Minibinder mutations against an Hpt domain-containing protein from Micrococcaceae

The binder covers a mostly helical surface of its target, an Hpt domain-containing protein from Micrococcaceae. Leucine, isoleucine, phenylalanine and methionine side chains make much of this surface hydrophobic, with charged residues alongside them. All structures and effects on binding described here are a prediction model's estimates, presumably reasonable, and none is measured.

Target sequence: MPEEALFDPQIIHTLAANLGNKALAYRFLSDYLDLLPRRKSRIIDALGDRDPEVAMDAILSLKITSAMVGAQDAENRCRILQSLVTQGNLGTAALEATALGNSIDALAADAQQILTFHDLLSPGGG

Starting minibinder, 67 residues: SEEERQELLEKALKVILNPDDPEIIKKLDADDRKIKKFIVELVGEYKNEDDVLYIVRKAIKIFRESQ

Here is the predicted structure of the unmutated complex.
């Protein structure tokens, strides 16, 4: 059961307005969701390999794209991971990566509902 | 034209989403100035300089692949 709203629909709606293109915003969200398993694996593998540079790169990539689509829990957990890796606390970072993985799994599991929810909140195509 | 603007925005979004190698930004800086501008605008005021730089560096690789 997700504890918080997984997406803030106003953020996706704002992205669509900034682009002047709802279809493009929808595609960005869809691509984001499709890439989540790879992004999870890259973070976990880099931390397991004790490679903080690769881990930071993967964490920042996910953090920024999560912010842009409104995946606020994933963004927040990336922020925590970023801090831990910066401090050199890779043991705690690996534990926090499990919590991020759960957030990512919830997003991926709800991907169809998330895409449908976006469509329902933005009923005009243009 | 607005159609060219929309194409550049699409490329900027793909780059933001699929960053690979920060070093590529330096090689494509002259060709990717408009895409870099859109990436900065789309990321907004959210990020400190390091976050934006990571995304922009990865932006260029995806741009090359979409040509």
């Amino acid at each position: 059961m997700p504890e918080e709203a997984l997406f803030d629909p106003q953020i996706i709606h704002t992205l669509a307005a900034n682009l002047g293109n709802k279809a493009l915003a929808y595609r960005f969200l869809s691509d984001y969701l499709d890439l989540l398993p790879r992004r999870k694996s890259r973070i976990i593998d880099a931390l397991g390999d004790r490679d903080p540079e690769v881990a930071m790169d993967a964490i920042l990539s996910l953090k920024i794209t999560s912010a842009m689509v409104g995946a606020q829990d994933a963004e927040n957990r990336c922020r925590i991971l970023q801090s831990l890796v910066t401090q050199g606390n890779l043991g705690t970072a690996a534990l926090e990566a499990t919590a991020l993985g759960n957030s990512i799994d919830a997003l991926a599991a709800d991907a169809q509902q998330i895409l449908t929810f976006h469509d329902l909140l933005s009923p005009g195509g243009g | 034209s607005e159609e060219e603007r929309q194409e550049l925005l699409e490329k900027a979004l793909k780059v933001i989403l699929n960053p690979d190698d920060p070093e590529i930004i330096k090689k494509l800086d002259a060709d990717d100035r408009k895409i870099k501008k859109f990436i900065v605008e789309l990321v907004g005021e959210y990020k400190n300089e390091d976050d934006v730089l990571y995304i922009v560096r990865k932006a260029i690789k995806i741009f090359r692949e979409s040509q």

On binder helix 1, Leu9, Leu13, Ile16 and Leu17 lie across a patch that includes target Leu19, Leu24, Phe28 and Met68, while binder Gln6 and Glu10 add polar contacts. On helix 3, Leu42, Val43 and Tyr46 meet target Leu19, Ile64 and Ala67, respectively. Helix 4 covers target Leu60 and Ile64 and forms salt bridges to target Lys63 and Asp57. Each mutant is made from, and compared with, the best design so far, called the parent.

With P19S and Y46G, predicted binding worsens sharply. In the parent, loop residue Pro19 only grazes target Arg39 and Ser61, and Tyr46 rests on target Ala67. The mutant cannot be placed reliably on the target. Both mutations add backbone flexibility, which may loosen the binder's fold.

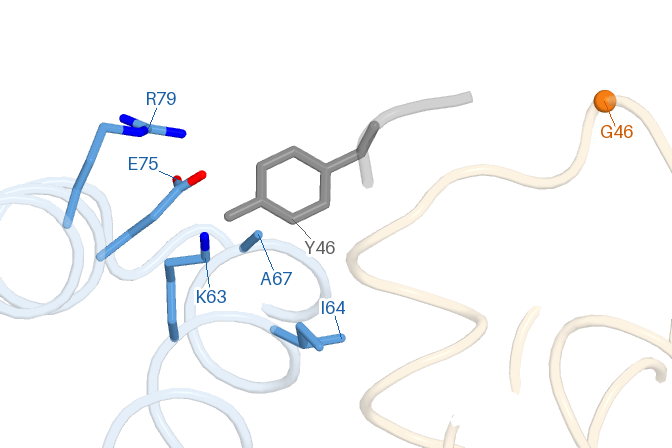
Y46G laid onto the parent's pose near target Ile64, Ala67 and Glu75, with the old side chain gray, the new one orange and target residues blue. The close-ups each come from a single predicted structure, whose polar contacts are dashed; a bond that most other predictions lack is treated as absent in the text.

The predicted outcome of L17M, Y54V and I55K is a large loss of binding. The parent's Leu17 sits among target Phe28, Asp31, Tyr32, Leu35 and Thr65, its Tyr54 on target Asp57 and Leu60, and its Ile55 on target Ile64. The new contacts are uncertain, but bringing lysine's charge against a hydrophobic surface is one plausible cost.

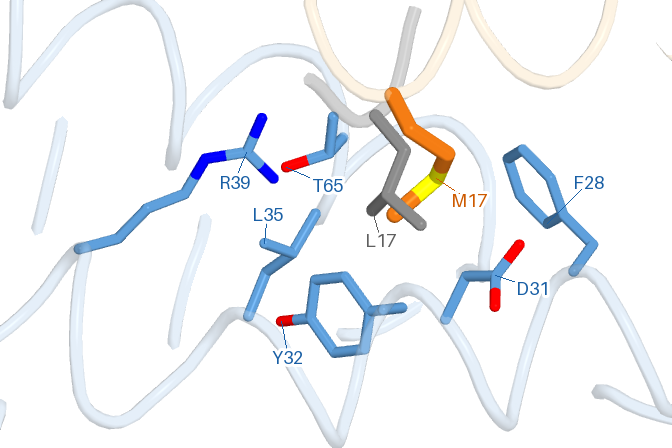
L17M among target Phe28, Asp31, Tyr32, Leu35 and Thr65.

Against the target, the L13Y and Y46F form is predicted to perform worse than the parent. Binder Leu13 fits against target Leu19, Leu24 and Phe28, where tyrosine may be too bulky, while binder position 46 loses only a hydroxyl. No dependable pose emerges, and the two effects cannot be separated.

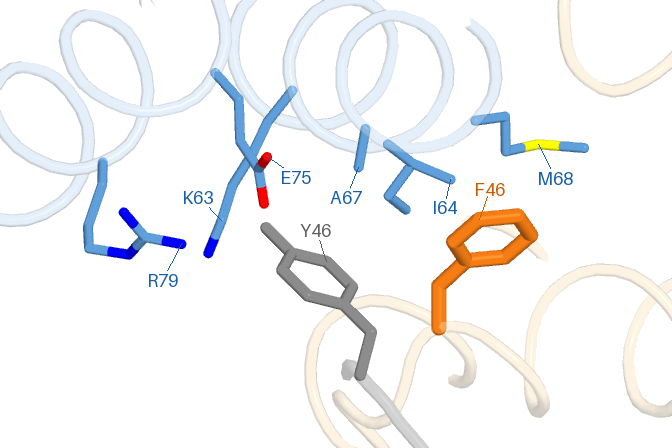
Y46F near target Lys63, Ile64, Ala67 and Met68.

For Q6L with L17Y, modelled binding worsens greatly. Leucine cannot make the side-chain hydrogen bonds that binder Gln6 forms with target Asn21 and the backbone of target Leu19. Tyrosine may also crowd the site around target Phe28 and Tyr32, although the mutant's placement is too uncertain to tell.

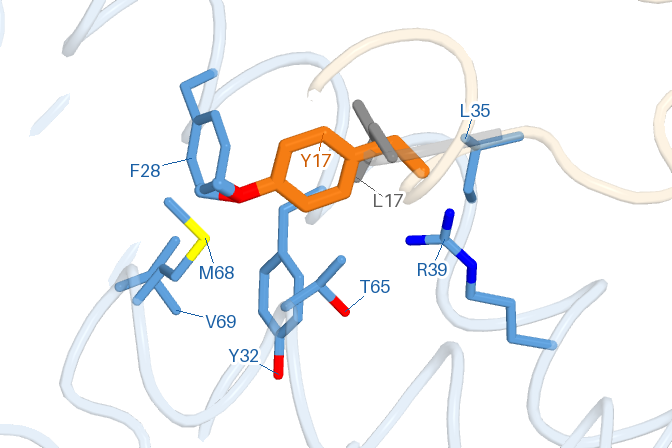
L17Y beside target Phe28, Tyr32, Leu35 and Thr65.

The outcome of L13M and L17F is a predicted loss of binding. Both binder leucines touch target Phe28 in the parent, and both replacements stay hydrophobic, yet no clear binding arrangement results. This suggests that the patch is sensitive to shape as well as hydrophobicity.

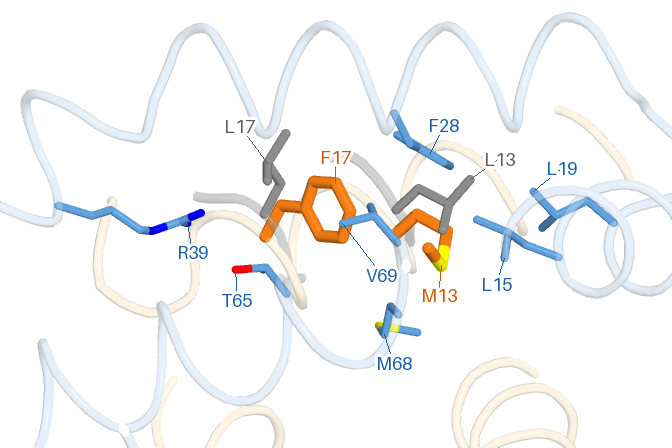
L17F and L13M with target Leu15, Leu19, Phe28, Thr65 and Met68.

The L13V and D51I form is expected to bind far worse than the parent. Valine has less reach than binder Leu13 toward target Leu19, Leu24 and Phe28. Isoleucine cannot keep the salt bridge from binder Asp51 to target Lys63. Either could matter, and the mutant's own contacts are unresolved.

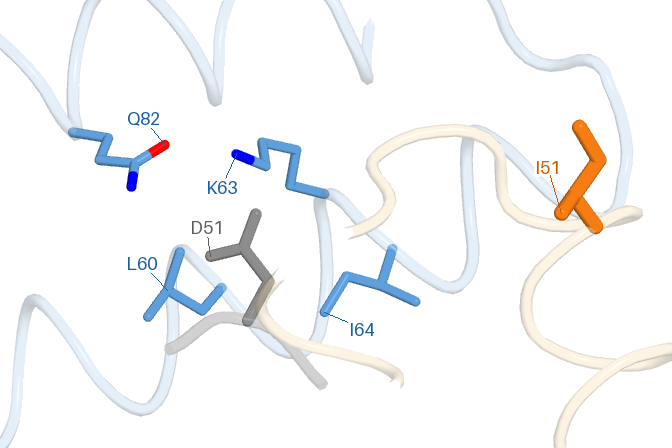
D51I laid onto the parent's pose, near target Leu60, Lys63, Ile64 and Gln82.

With Y54F and K58I, computed binding falls steeply. Both parent residues lie against target Asp57, and binder Lys58 forms a salt bridge with it. Removing the hydroxyl and the positive charge may leave that aspartate in nonpolar surroundings, though there is no trustworthy pose to confirm this.

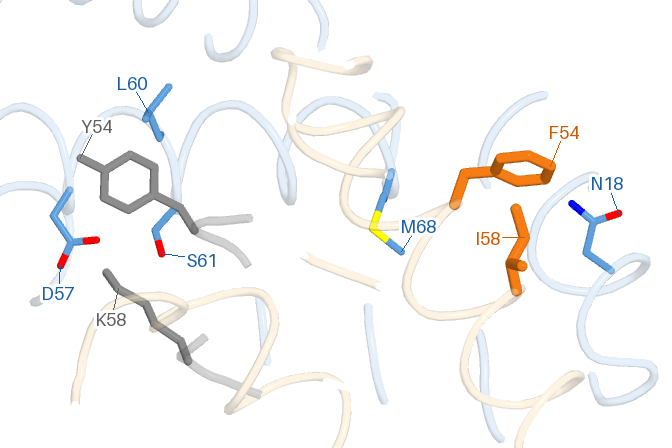
Y54F and K58I laid onto the parent's pose, with target Asp57, Leu60 and Ser61.

The predicted outcome of Y46F, K47T and R64K is a large gain in binding. Where binder Tyr46 rested on target Ala67, Phe46 nestles among target Ile11, Thr14, Leu15, Ala67 and Met68. A ring without a hydroxyl plausibly suits this largely nonpolar pocket. Binder Lys47 brushed target Ala67 and Glu75, and Thr47 brushes target Ile64 and Ala67. Binder position 64 has no lasting contact in either form, and binder Tyr54 gains a hydrogen bond to target Asp57.

Phe46 offers the most visible explanation, but it is not tested alone, and the same mutation gave a predicted loss alongside L13Y. All three mutations carry forward into the new parent.

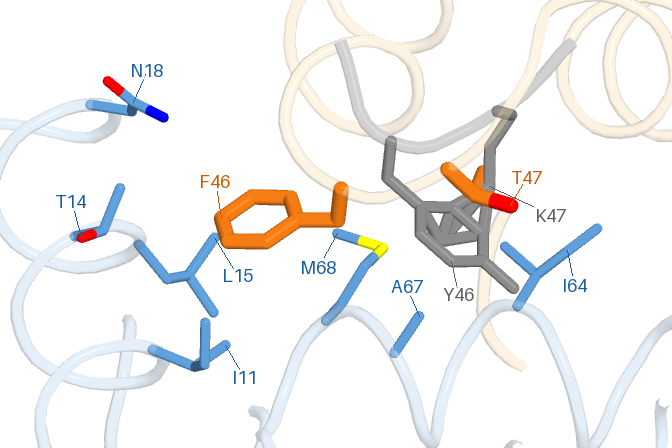
Y46F and K47T, with the earlier binder laid onto the mutant's pose, near target Ile11, Thr14, Leu15, Ile64, Ala67 and Met68.

The Q6S, I16T and V43M form is predicted to perform far worse than this parent. Serine may be too short for the hydrogen bonds of binder Gln6, and threonine brings a hydroxyl to where binder Ile16 meets target Phe28 and Met68. Methionine needs more room than binder Val43 beside target Ile64. The mutant has no well-defined pose against which to check these inferences.

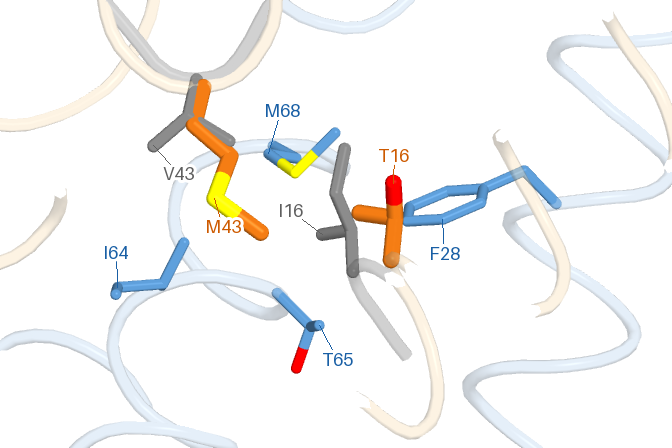
I16T and V43M with target Phe28, Ile64, Thr65 and Met68.

For K11I with E45P, predicted binding improves. Binder position 11 makes no persistent target contact, and position 45 only skims target Asn18, before and after. Elsewhere, binder Val43 shifts from target Ile64 to Met68, and binder Asp20 loses a salt bridge to target Arg42. These contacts do not explain the gain, though proline might restrain the backbone next to binder Phe46. Both mutations are kept.

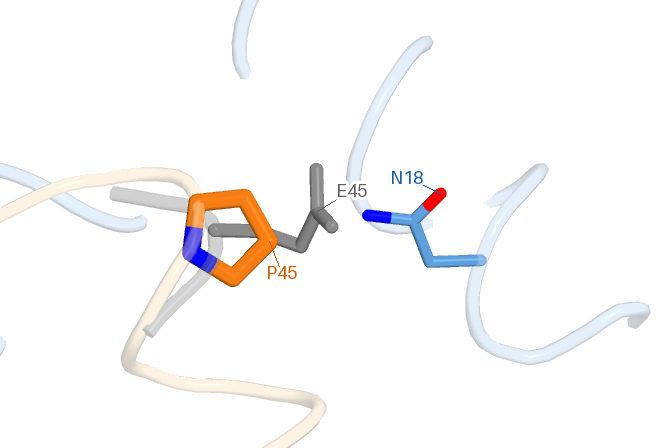
E45P beside target Asn18.

The computed outcome of Q6M and L13Q is a large loss of binding. The pair puts a nonpolar side chain where binder Gln6 hydrogen-bonds to target Leu19 and Asn21, and a polar amide where binder Leu13 covers target Leu19, Leu24 and Phe28. Both look chemically mismatched, although the new contacts cannot be assigned.

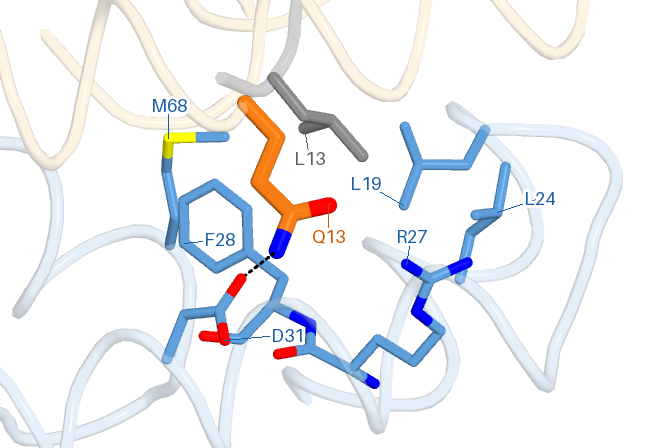
L13Q near target Leu19, Leu24, Arg27 and Phe28.

Against the target, the N18H and D29V form is predicted to perform far better than the parent. In the loop after binder helix 1, Asn18 hardly reaches target Leu35 and Arg39, whereas His18 settles against Leu35, perhaps because its ring offers a broader surface. Position 29, on binder helix 2, has no stable target contact either way, so any contribution from valine is probably indirect.

Binder Val43 moves back from target Met68 to Ile64, binder Thr47 closes onto target Ile64 and Ala67, and binder Tyr54 gives up its hydrogen bonds to target Asp57. The credit cannot be divided between the mutations, and both pass into the new parent.

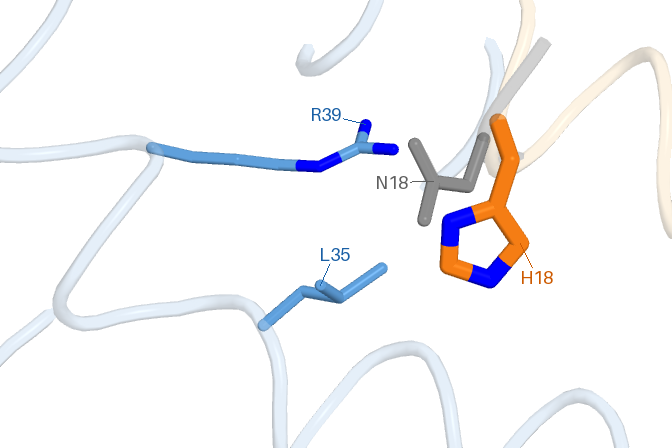
N18H beside target Leu35 and Arg39.

With K27E and G44R, predicted binding holds about level. Neither binder position, on helices 2 and 3 respectively, engages the target before or after, which may be why the changes in charge are tolerated. The mutations are not kept.

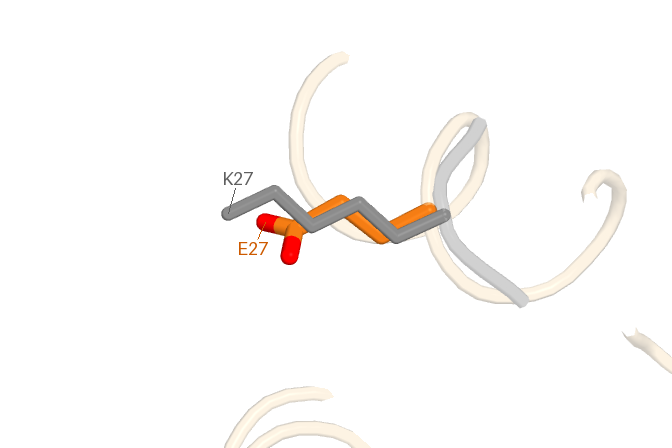
K27E, with no target residue close enough to be drawn.

The modelled outcome of Q6M and V40P is a large loss of binding. Binder Met6 still touches target Asn21 but lacks glutamine's hydrogen bonds to that residue and to the target Leu19 backbone. Binder position 40 stays off the target, though proline there could distort helix 3. Among other shifts, binder Leu13 leaves target Leu24, and binder Val43 and Thr47 leave target Ile64.

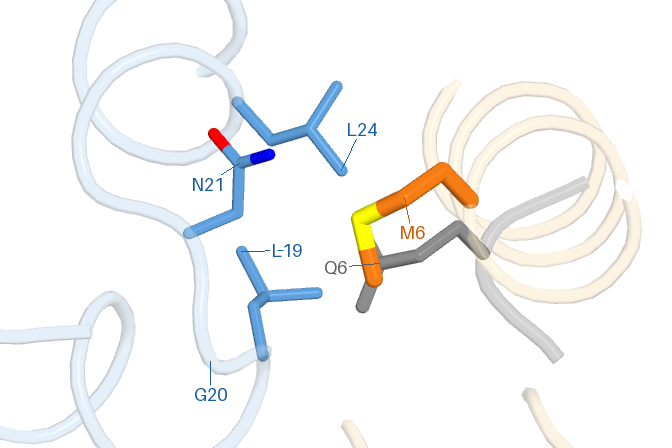
Q6M near target Leu19, Gly20, Asn21 and Leu24.

The R5Q, L17V and L42M form is expected to bind far worse than the parent. Binder Arg5 hydrogen-bonds to the backbone of target Asn18 and Leu19, which Gln5 does not. Binder Val17 keeps target Phe28 and its own backbone hydrogen bond to target Arg39, but no longer reaches target Asp31, Tyr32 or Thr65. Binder Met42 lies on target Leu19 as leucine did, so the losses on helix 1 seem the likelier cause.

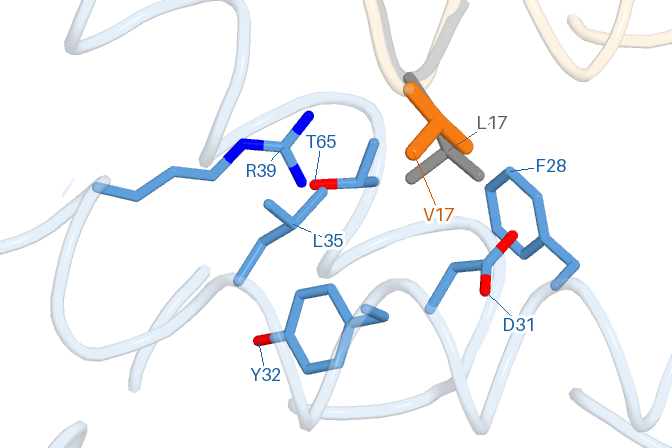
L17V with target Phe28, Asp31, Tyr32, Arg39 and Thr65.

For D31E, N48S and A59L, computed binding worsens greatly. None of these binder positions holds a target contact in either form, so direct contacts do not explain it. Altered loops or a bulkier helix 4 may shift the fold: binder Thr47 loses target Ile64 and Ala67, and binder Asp51 loses target Leu60, although binder Asp20 gains a salt bridge to target Arg39.

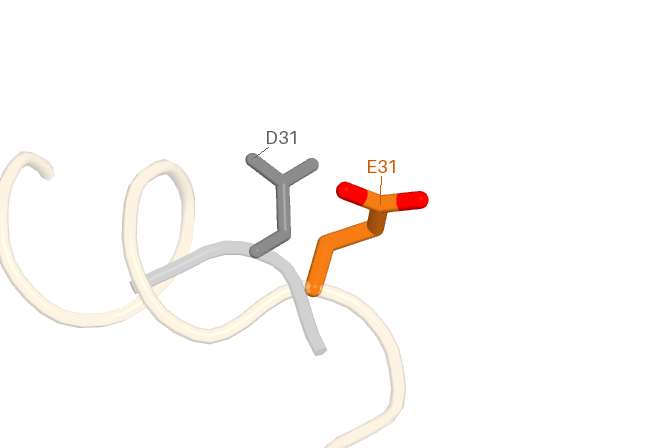
Binder mutation D31E, with no target residue near enough to show.

The predicted outcome of L13Y, L42V and Y54E is a large loss of binding. Binder Tyr13 keeps target Leu24 and Phe28 and hydrogen-bonds to target Arg27, but loses target Leu19. The shorter binder Val42 scarcely reaches that same leucine, and binder Gln6 loses its hydrogen bond to its backbone. Binder Glu54 still lies on target Leu60. A weakened hold around target Leu19 is thus a plausible cause.

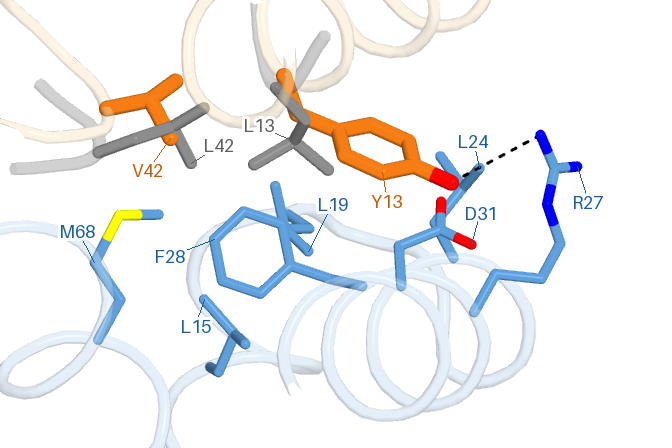
L13Y and L42V around target Leu19, Leu24, Arg27 and Phe28.

The V15A, V29I and I55V form is modelled as binding far worse than the parent. Binder positions 15 and 29 remain off the interface, while Val55 keeps target Leu60 and adds Ile64. Binder Ile16 loses target Phe28, and binder Val43 gains target Met68. Such modest changes do not account for so large a drop, and packing within the binder may be involved.

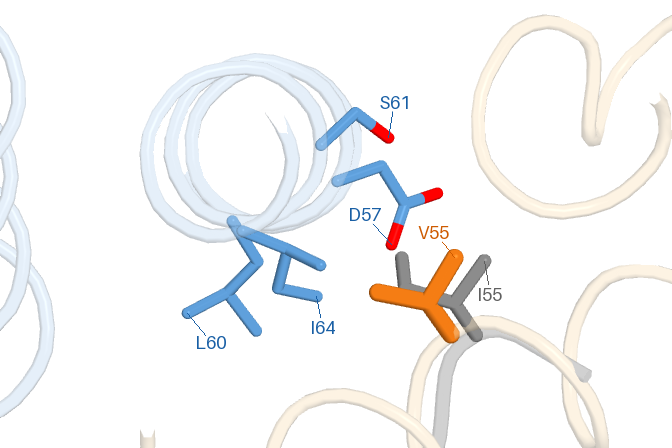
I55V near target Asp57, Leu60, Ser61 and Ile64.

With L17M, V43F and F46Q, predicted binding worsens sharply. Binder Met17 keeps leucine's contacts and adds target Leu35, which binder His18 loses. Phenylalanine at binder position 43 lies on target Met68 instead of Ile64. Binder Gln46 only brushes target Ile11, Thr14 and Ala67, largely vacating the pocket that Phe46 filled. That may be the main cost, though it is not isolated.

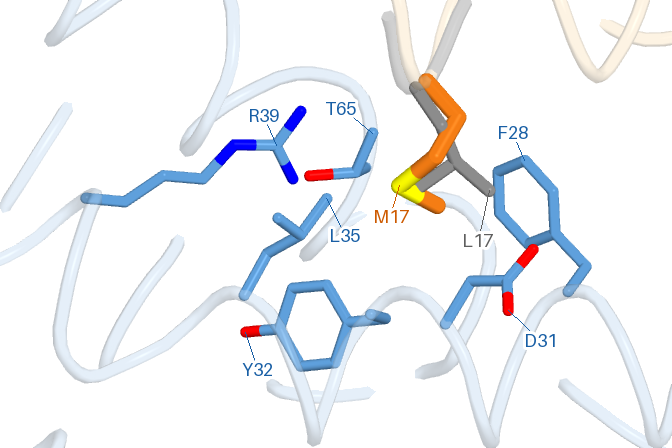
L17M with target Phe28, Asp31, Tyr32, Leu35, Arg39 and Thr65.

The best design overall carries K11I, N18H, D29V, E45P, Y46F, K47T and R64K. It is predicted to bind far better than the starting design, and its interface is modelled with confidence.

Final sequence: SEEERQELLEIALKVILHPDDPEIIKKLVADDRKIKKFIVELVGPFTNEDDVLYIVRKAIKIFKESQ

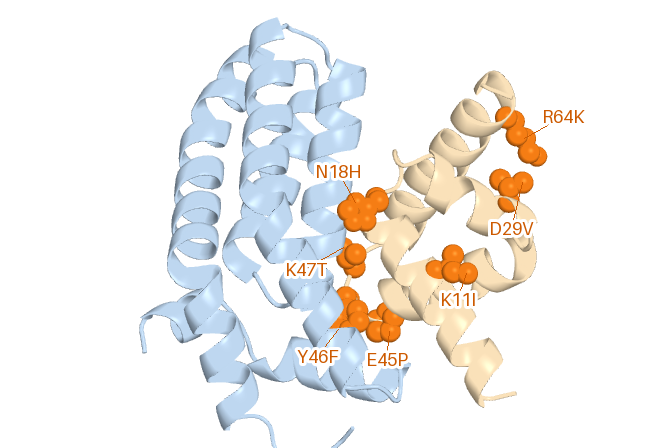
The whole final complex, with the target pale blue, the binder pale orange and the side chains that differ from the start as orange spheres.

The predictions favor closely fitted hydrophobic side chains at the center of this interface. Binder Leu9, Leu13 and Leu42 surround target Leu19, and binder Leu13, Ile16 and Leu17 cover target Phe28. A nonpolar ring at binder position 46 fills the pocket by target Ile11, Leu15 and Met68, while the compact Val43 and Thr47 sit on target Ile64 and His18 extends the contact to target Leu35.

Around that center, they favor polar side chains with specific partners: binder Arg5 and Gln6 for hydrogen bonds to the target stretch from Asn18 to Asn21, an acid at position 51 for target Lys63, and a base at position 58 for target Glu53 and Asp57.

They disfavor resizing the leucines at binder positions 13 and 17, putting polar groups into the hydrophobic contacts, and removing the polar partners. Positions away from the target also call for care, since mutations there accompany both predicted gains and large predicted losses. Every mutant combines mutations, so each preference for a single residue remains an inference.